Engineer: The target is a DUF3006 domain-containing protein: MEIKVGQYYALESTEEGSTEVNIIKILPNKPNMLDVFVCTETLYIKDGQVCDLYTNDWVKDSIQREATESEIQLFKNTREKMSDLKSYGELVSSE

The starting minibinder is: MKLTPELAEELIEELEEMKEYVEKNLEDPDYALQLIEFALNALYDIRQKKRAMSSRLVLRSVMWVIRQVAEVIRAELGPGAFKVRDFAQ

Co-folded model of the target and the binder:
Amino acid sequence: MEIKVGQYYALESTEEGSTEVNIIKILPNKPNMLDVFVCTETLYIKDGQVCDLYTNDWVKDSIQREATESEIQLFKNTREKMSDLKSYGELVSSE
Amino acid sequence: MKLTPELAEELIEELEEMKEYVEKNLEDPDYALQLIEFALNALYDIRQKKRAMSSRLVLRSVMWVIRQVAEVIRAELGPGAFKVRDFAQ
């Protein structure tokens, strides 16, 4: 599977009845980064619950599949929601 | 297998031992050192508990690094040059 900047992929694990899913968007690699690694923005989901959205490097070969359309939409919605909350919190403290 | 704080400390110890060995014994250690630093940084982030992280997938990445560095050592210096700890699978 070829990995392309700006495209979405996934890494997941299900063990002992618990599922971890990472939906990743590929970012350009940093200067001098080994080709075995890839820069990403990562949406971490545990047992169906969104836990965090953050930059994280992964081993390229650990990427298992392309993200589904619903996973991509969840990623985009989560990023937009977090951006709105940050902007809202900086201008108006109301929650 | 879960990435417990105890397992994380064992993995850090192993990677630090591999780092010292690689610096001392390989002719060109740079590739192995970059792999080791990737794994150490991931484990340090988990130790600090600064954000929710996929510990099982991080553990897989760390184990992959240990295996790769062990193979680099074996390829240059021969089997048995460095003894990798046996971690529960």

Analyst: All structures and binding changes here are computed predictions, unconfirmed by measurement.

Engineer: The binder's Arg60, in helix 3, grazes target Glu12, Ser13 and Gln64. Is histidine in its place worth it?

Analyst: Not for binding; no change is expected. His60 has no lasting target contact, which suggests the arginine contributes little. The start remains the running best.

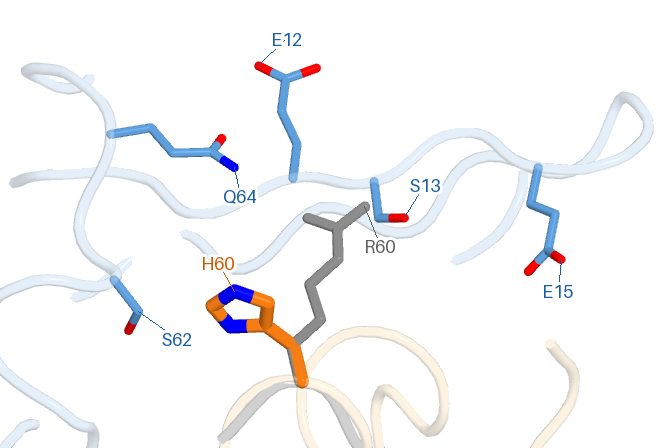
Histidine (orange) in place of binder Arg60 (gray), with target residues including Glu12, Ser13 and Gln64 in blue. Only one of the repeated predictions is pictured each time, with dashes for its possible hydrogen bonds; the text goes by what most predictions agree on, which may be fewer bonds.

Engineer: Does valine in place of that same Arg60 strengthen binding?

Analyst: No, predicted binding stays about the same. Val60 also makes no steady contact, and binder Ser54 stops packing against target Glu20. Position 60 seems tolerant, and arginine stays.

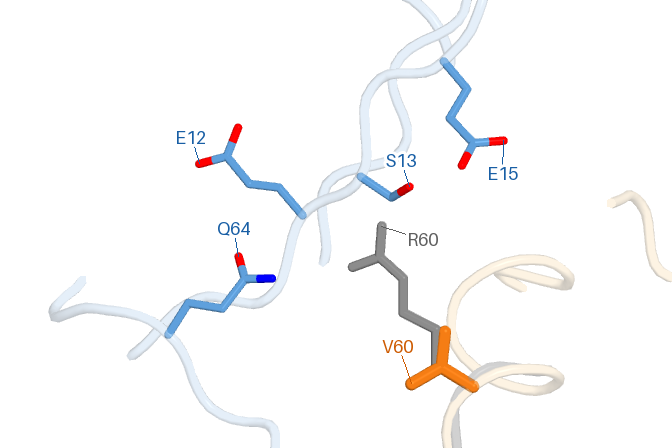
Valine in place of binder Arg60, with target Glu12, Ser13, Glu15 and Gln64.

Engineer: Would tyrosine in place of binder Ser61, which brushes target Trp58 and Val59 from helix 3, disrupt binding?

Analyst: Yes, severe disruption is predicted. The binder cannot be placed reliably, so there are no new contacts to interpret. The ring may be too large for this spot.

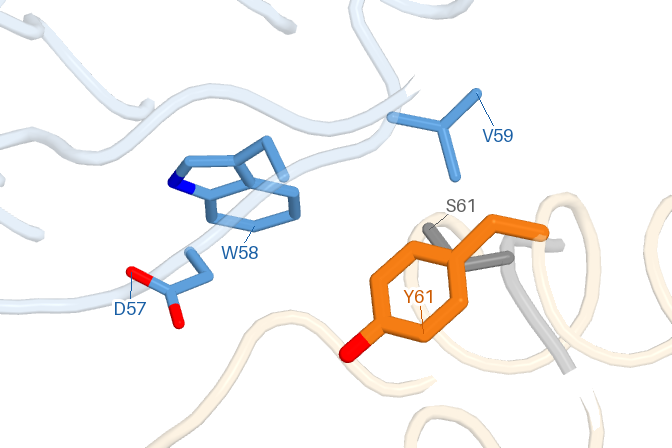
Tyrosine in place of binder Ser61, with target Asp57, Trp58 and Val59.

Engineer: Binder Leu57, in helix 3, rests against target Leu11, Glu12, Ser13 and Trp58. Threonine in its place: gain, loss, or wash?

Analyst: A predicted loss. Thr57 reaches only target Leu11 and Trp58, so the shorter, more polar side chain probably covers this patch less well.

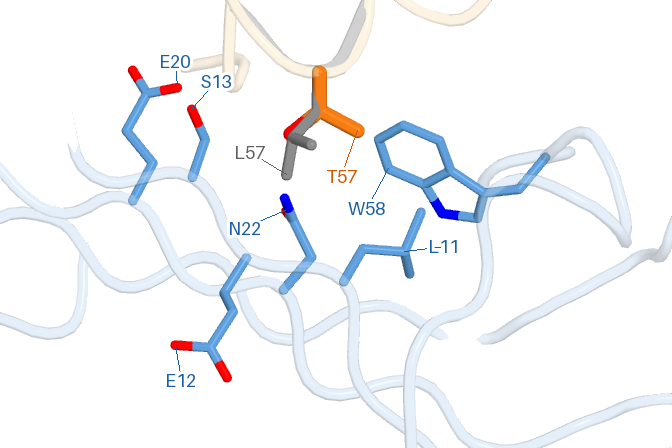
Threonine in place of binder Leu57, with target Leu11, Glu12, Ser13 and Trp58.

Engineer: The binder's loop residue Ala52 touches target Tyr44, and its helix 3 Trp64 covers target Val36 and Val59. How do asparagine in place of Ala52 and leucine in place of Trp64 affect the bound state?

Analyst: It is predicted to be destabilised. Asn52 loses steady contact, and Leu64 meets target Ser62 instead. Hydrogen bonds from binder Met53 to target Tyr44 and binder Ser54 to target Asn22 also go. Lost nonpolar packing may be responsible, but neither mutation can be blamed alone.

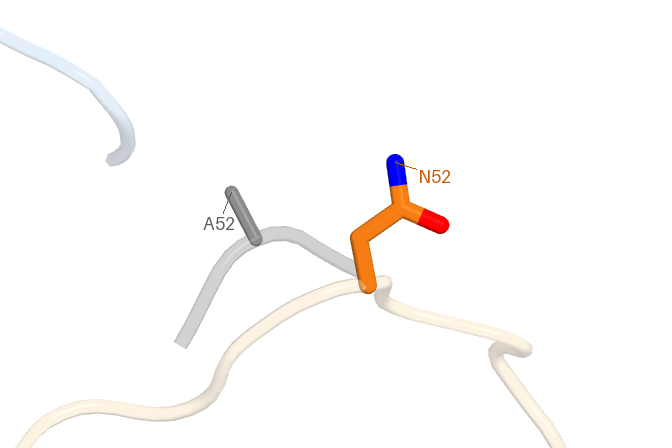
Asparagine in place of binder Ala52, with the old binder laid onto the new pose.

Engineer: Binder Met53, in the loop, hydrogen-bonds to target Tyr44 through its backbone. Would alanine in its place be worth keeping?

Analyst: Not especially; predicted binding barely changes. That bond disappears and binder Ser54 releases target Glu20, while binder Arg56 gains hydrogen bonds to target Ser13. These shifts may offset each other.

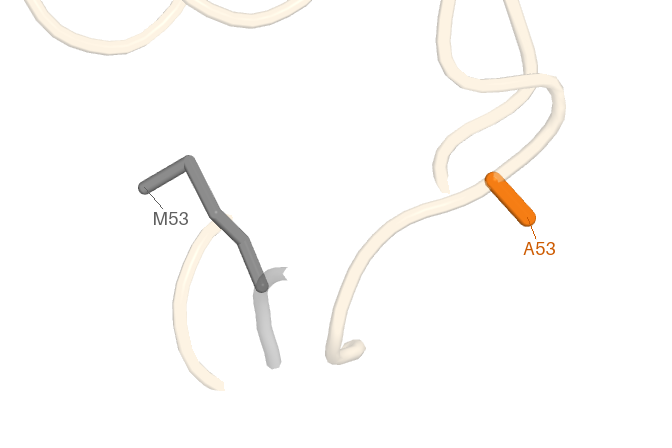
Alanine in place of binder Met53, with the old binder laid onto the new pose.

Engineer: I'm thinking about valine in place of binder Ser61 and phenylalanine in place of Trp64, where the old residues both lie by target Val59. Worth it?

Analyst: Probably not; binding is predicted to fall sharply. No reliable bound arrangement emerges, so contacts cannot explain the result, and the mutations' effects cannot be separated.

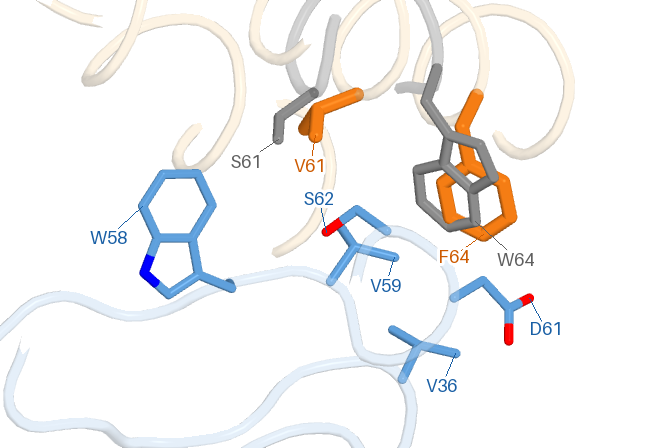
Valine and phenylalanine in place of binder Ser61 and Trp64, with target Val36, Trp58 and Val59.

Engineer: Does lysine in place of binder Ser55, which skims target Glu20 from helix 3, strengthen binding?

Analyst: Yes, stronger binding is predicted, and this becomes the running best. Lys55 still only skims Glu20. Binder Ala52 gains packing with target Cys51 and a backbone hydrogen bond to target Asp52, while binder Met53 loses its bond to target Tyr44. The loop may settle better, and positive charge may suit the acidic surroundings.

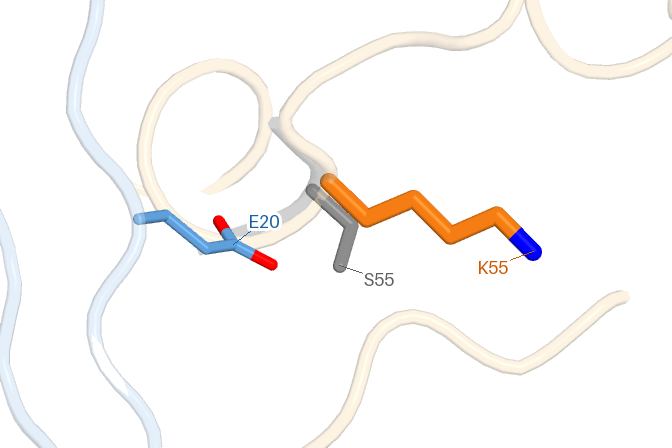
Lysine in place of binder Ser55, with target Glu20.

Engineer: With Lys55 carried forward, binder Met53 leans on target Tyr54. Would glutamine in place of Met53 disrupt binding?

Analyst: No, modelled binding looks undisturbed. Gln53 keeps that packing, which may suffice, although hydrogen bonds from binder Ser54 to target Asn22 and from binder Arg56's backbone to target Glu20 go. Methionine stays.

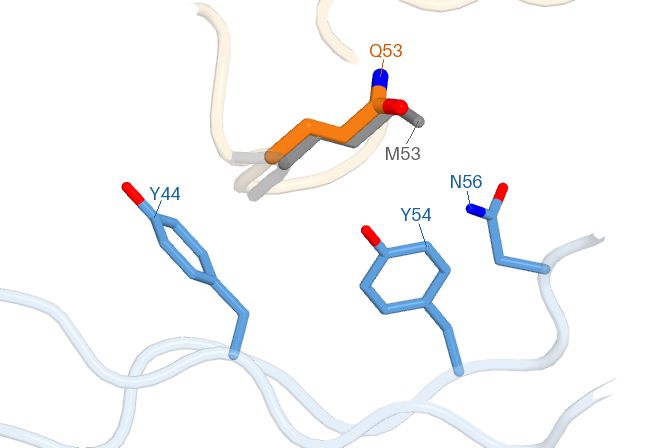
Glutamine in place of binder Met53, with target Tyr44, Tyr54 and Asn56.

Engineer: Binder Ala52 now sits against target Tyr44 and Cys51, with its backbone bonded to target Asp52. Lysine in its place: gain, loss, or wash?

Analyst: A loss is expected. Lys52 retains those contacts, though binder Arg56 loses its backbone bond to target Glu20. That bond also vanishes in the previous step without penalty, so the contacts don't readily explain this.

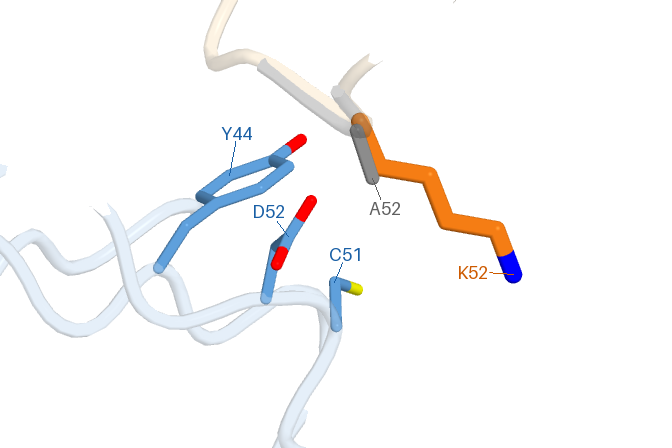
Lysine in place of binder Ala52, with target Tyr44, Cys51 and Asp52.

Engineer: How would you characterise the impact of glycine in place of that same Ala52?

Analyst: The modelled bound state is destabilised. Gly52 keeps the backbone bond but loses the packing, and binder Met53 leaves target Tyr54. Binder Arg56 trades a hydrogen bond to target Glu15 for another to Ser18. Without alanine's methyl group, the loop probably fits more loosely.

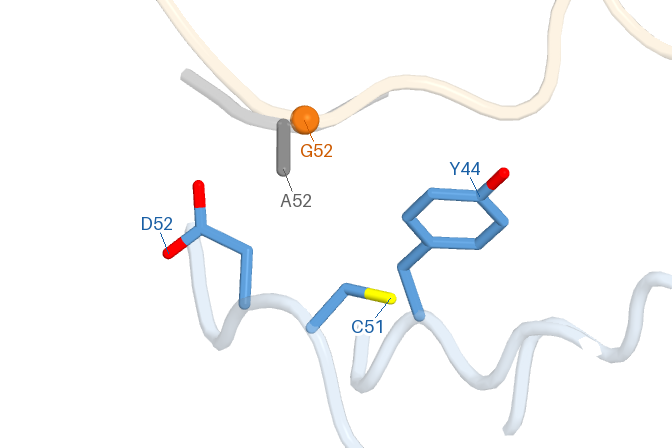
Glycine in place of binder Ala52, with target Tyr44, Cys51 and Asp52.

Engineer: Binder Phe38, in helix 2, nestles among target Phe37, Asp57, Trp58 and Val59. Would threonine in its place be worth keeping?

Analyst: No, predicted binding declines steeply. Thr38 touches only target Phe37. A small polar side chain presumably cannot replace the broad ring on this largely hydrophobic surface.

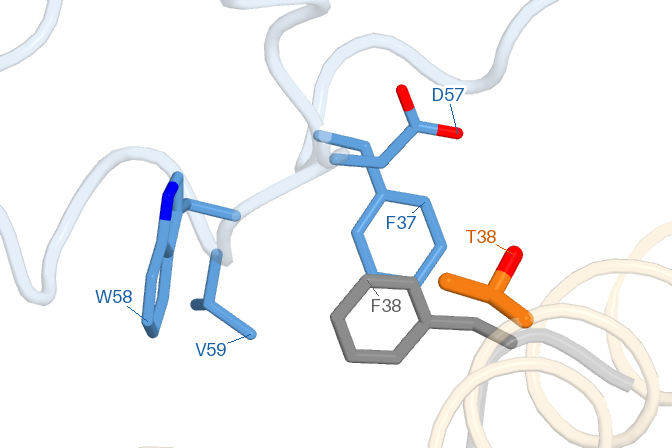
Threonine in place of binder Phe38, with target Phe37, Asp57, Trp58 and Val59.

Engineer: Binder Lys19, in helix 1, has no steady target contact, while Ser61 grazes target Trp58 and Val59. Are arginine in place of Lys19 and asparagine in place of Ser61 worth it?

Analyst: Probably, yes. A gain is predicted, and both join the running best. Asn61 packs against target Val59 and hydrogen-bonds to its backbone and to target Ser62. Binder Arg56 gains a salt bridge to target Glu20 and binder Val58 meets target Trp58, while binder Leu57 leaves target Ser13. Arg19 stays off the interface, so the new amide is the likelier cause, though this step doesn't isolate it.

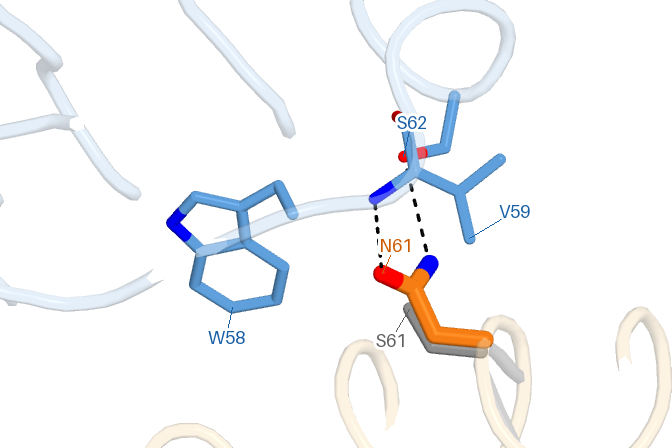
Asparagine in place of binder Ser61, with target Trp58, Val59 and Ser62.

Engineer: In helix 3, binder Arg56 contacts target Ser13 and Ser18 and forms salt bridges with Glu15 and Glu20. Binder Leu57 touches target Leu11, Glu12, Asn22 and Trp58. Do tyrosine in place of Arg56 and tryptophan in place of Leu57 strengthen binding?

Analyst: No, computed binding stays about the same. Tyr56 keeps only packing with target Ser13 and Glu15. Trp57 leaves target Asn22 but reaches Ser62 and Gln64 and hydrogen-bonds to Glu12's backbone. Its wider reach may offset the lost salt bridges. Neither mutation is kept.

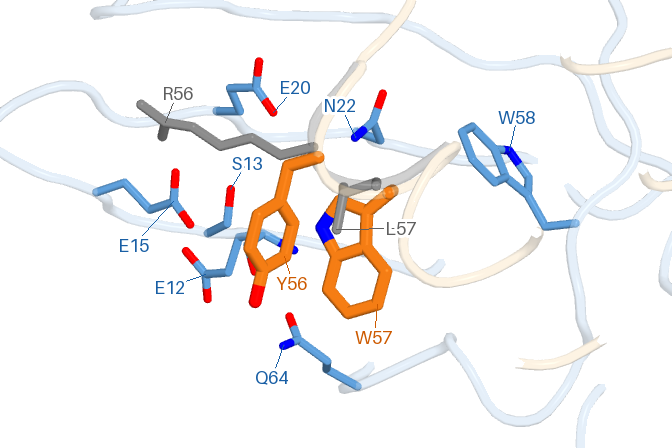
Tyrosine and tryptophan in place of binder Arg56 and Leu57, with target Glu12, Glu15, Glu20 and Trp58.

Engineer: Would phenylalanine in place of binder Val58, which rests on target Trp58 from helix 3, disrupt binding?

Analyst: Yes, a large loss is predicted. Phe58 hardly reaches that tryptophan, and the binder's loop shifts from target Cys51, Asp52 and Tyr54 toward Tyr44. The ring probably fits poorly where valine sits.

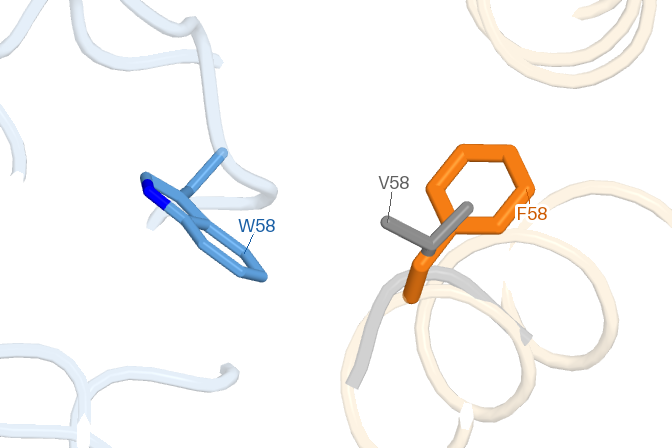
Phenylalanine in place of binder Val58, with target Trp58.

Engineer: Binder Met53 touches target Tyr54, and binder Asn61 bonds to target Val59 and Ser62. Tyrosine in place of Met53 with phenylalanine in place of Asn61: gain, loss, or wash?

Analyst: A large predicted loss, with no dependable placement of the binder. Phenylalanine cannot make the amide's hydrogen bonds and may crowd the site, but either mutation could contribute.

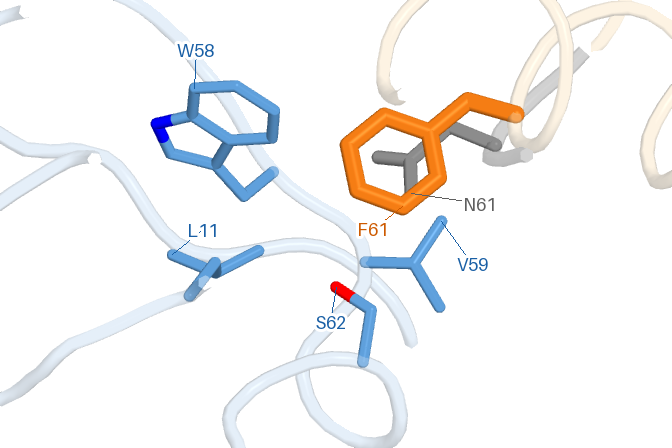
Phenylalanine in place of binder Asn61, with target Leu11, Trp58, Val59 and Ser62.

Engineer: How does tyrosine in place of that same Asn61, on its own, affect the bound state?

Analyst: It is predicted to be strongly destabilised. Tyr61 lies against target Trp58 and Val59 without asparagine's hydrogen bonds. Other losses include binder Arg51's salt bridge to target Asp52. As in the earlier step with tyrosine here, bulk seems unwelcome.

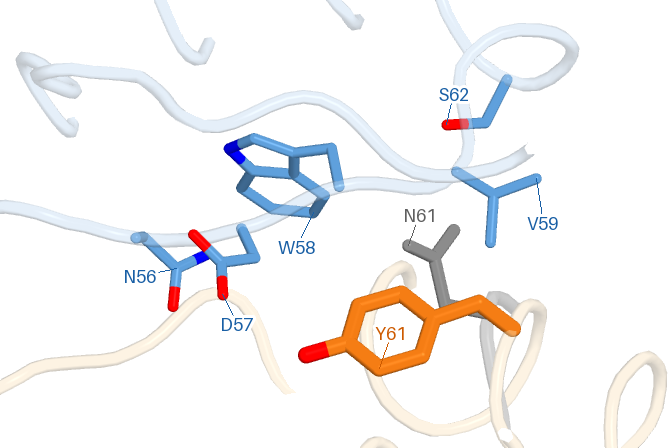
Tyrosine in place of binder Asn61, with target Trp58, Val59 and Ser62.

Engineer: Binder Leu35, in helix 2, presses against target Leu34 and Phe37. Would glycine in its place be worth keeping?

Analyst: No, binding is expected to decline. Gly35 only brushes target Phe37, although binder Gln34 gains hydrogen bonds to the target backbone at Asn32 and Leu34. These probably cannot repay the lost hydrophobic packing, and glycine may also loosen the helix.

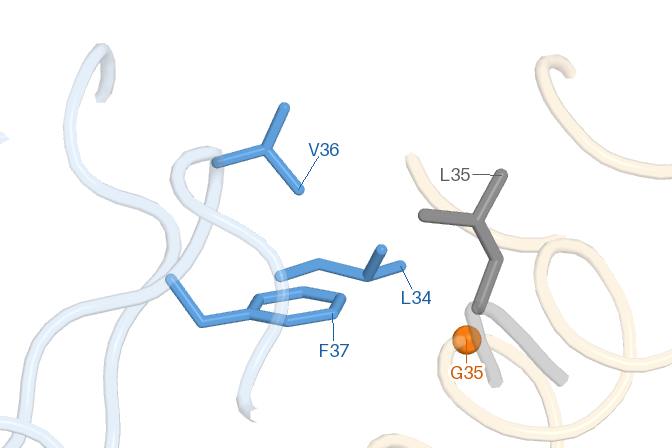
Glycine in place of binder Leu35, with target Leu34, Val36 and Phe37.

Engineer: Binder Ile36, in helix 2, has no lasting target contact, while Met53 rests on target Tyr54. Are leucine in place of Ile36 and glutamine in place of Met53 worth it?

Analyst: Not for binding; no change is expected. Leu36 stays off the interface, and Gln53 skims target Tyr44 and Tyr54. Among other shifts, binder Lys2 gains a salt bridge to target Glu16, binder Ala52 trades target Cys51 and Asp52 for Tyr44, and binder Val58 leaves target Trp58. Gains and losses plausibly cancel, and neither mutation is kept.

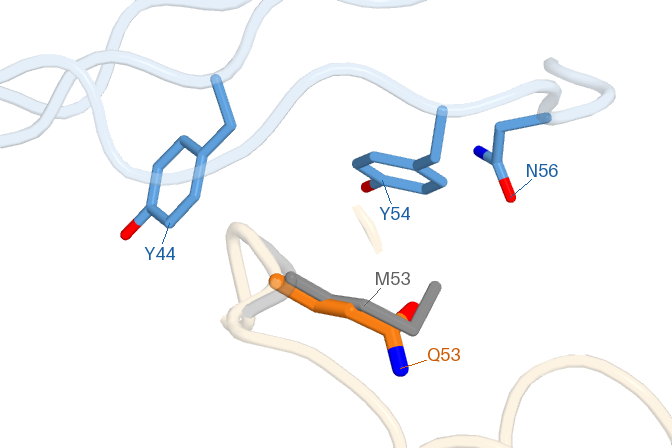
Glutamine in place of binder Met53, with target Tyr44, Tyr54 and Asn56.

Engineer: Which design ranks highest overall?

Analyst: The one with arginine in place of Lys19, lysine in place of Ser55 and asparagine in place of Ser61. It is predicted to bind far better than the start, with a confidently modelled interface: MKLTPELAEELIEELEEMREYVEKNLEDPDYALQLIEFALNALYDIRQKKRAMSKRLVLRNVMWVIRQVAEVIRAELGPGAFKVRDFAQ

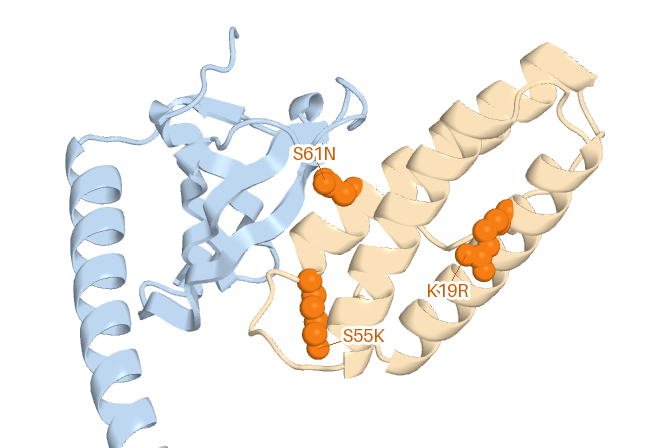
The final complex, with the target pale blue, the binder pale orange and side chains that differ from the start as orange spheres.

Engineer: What does this target want from a binder?

Analyst: The predictions favor hydrophobic cover for target Leu34, Phe37, Trp58 and Val59: an aromatic ring at binder position 38, leucine at 35, a sizeable nonpolar residue at 57 and compact valine at 58. Binder Trp64 adds packing, though it is never changed alone.

Around that core, they favor binder Asn61 for hydrogen bonds to target Val59 and Ser62, lysine at 55 and alanine at loop position 52. Binder Arg51 and Arg56 pair with target acids, although Arg56 can give way to tyrosine when Trp57 accompanies it. Binder positions 53 and 60 look tolerant.

They disfavor aromatic bulk at binder positions 58 and 61, small side chains at 35, 38 and 57, and either glycine or lysine at 52.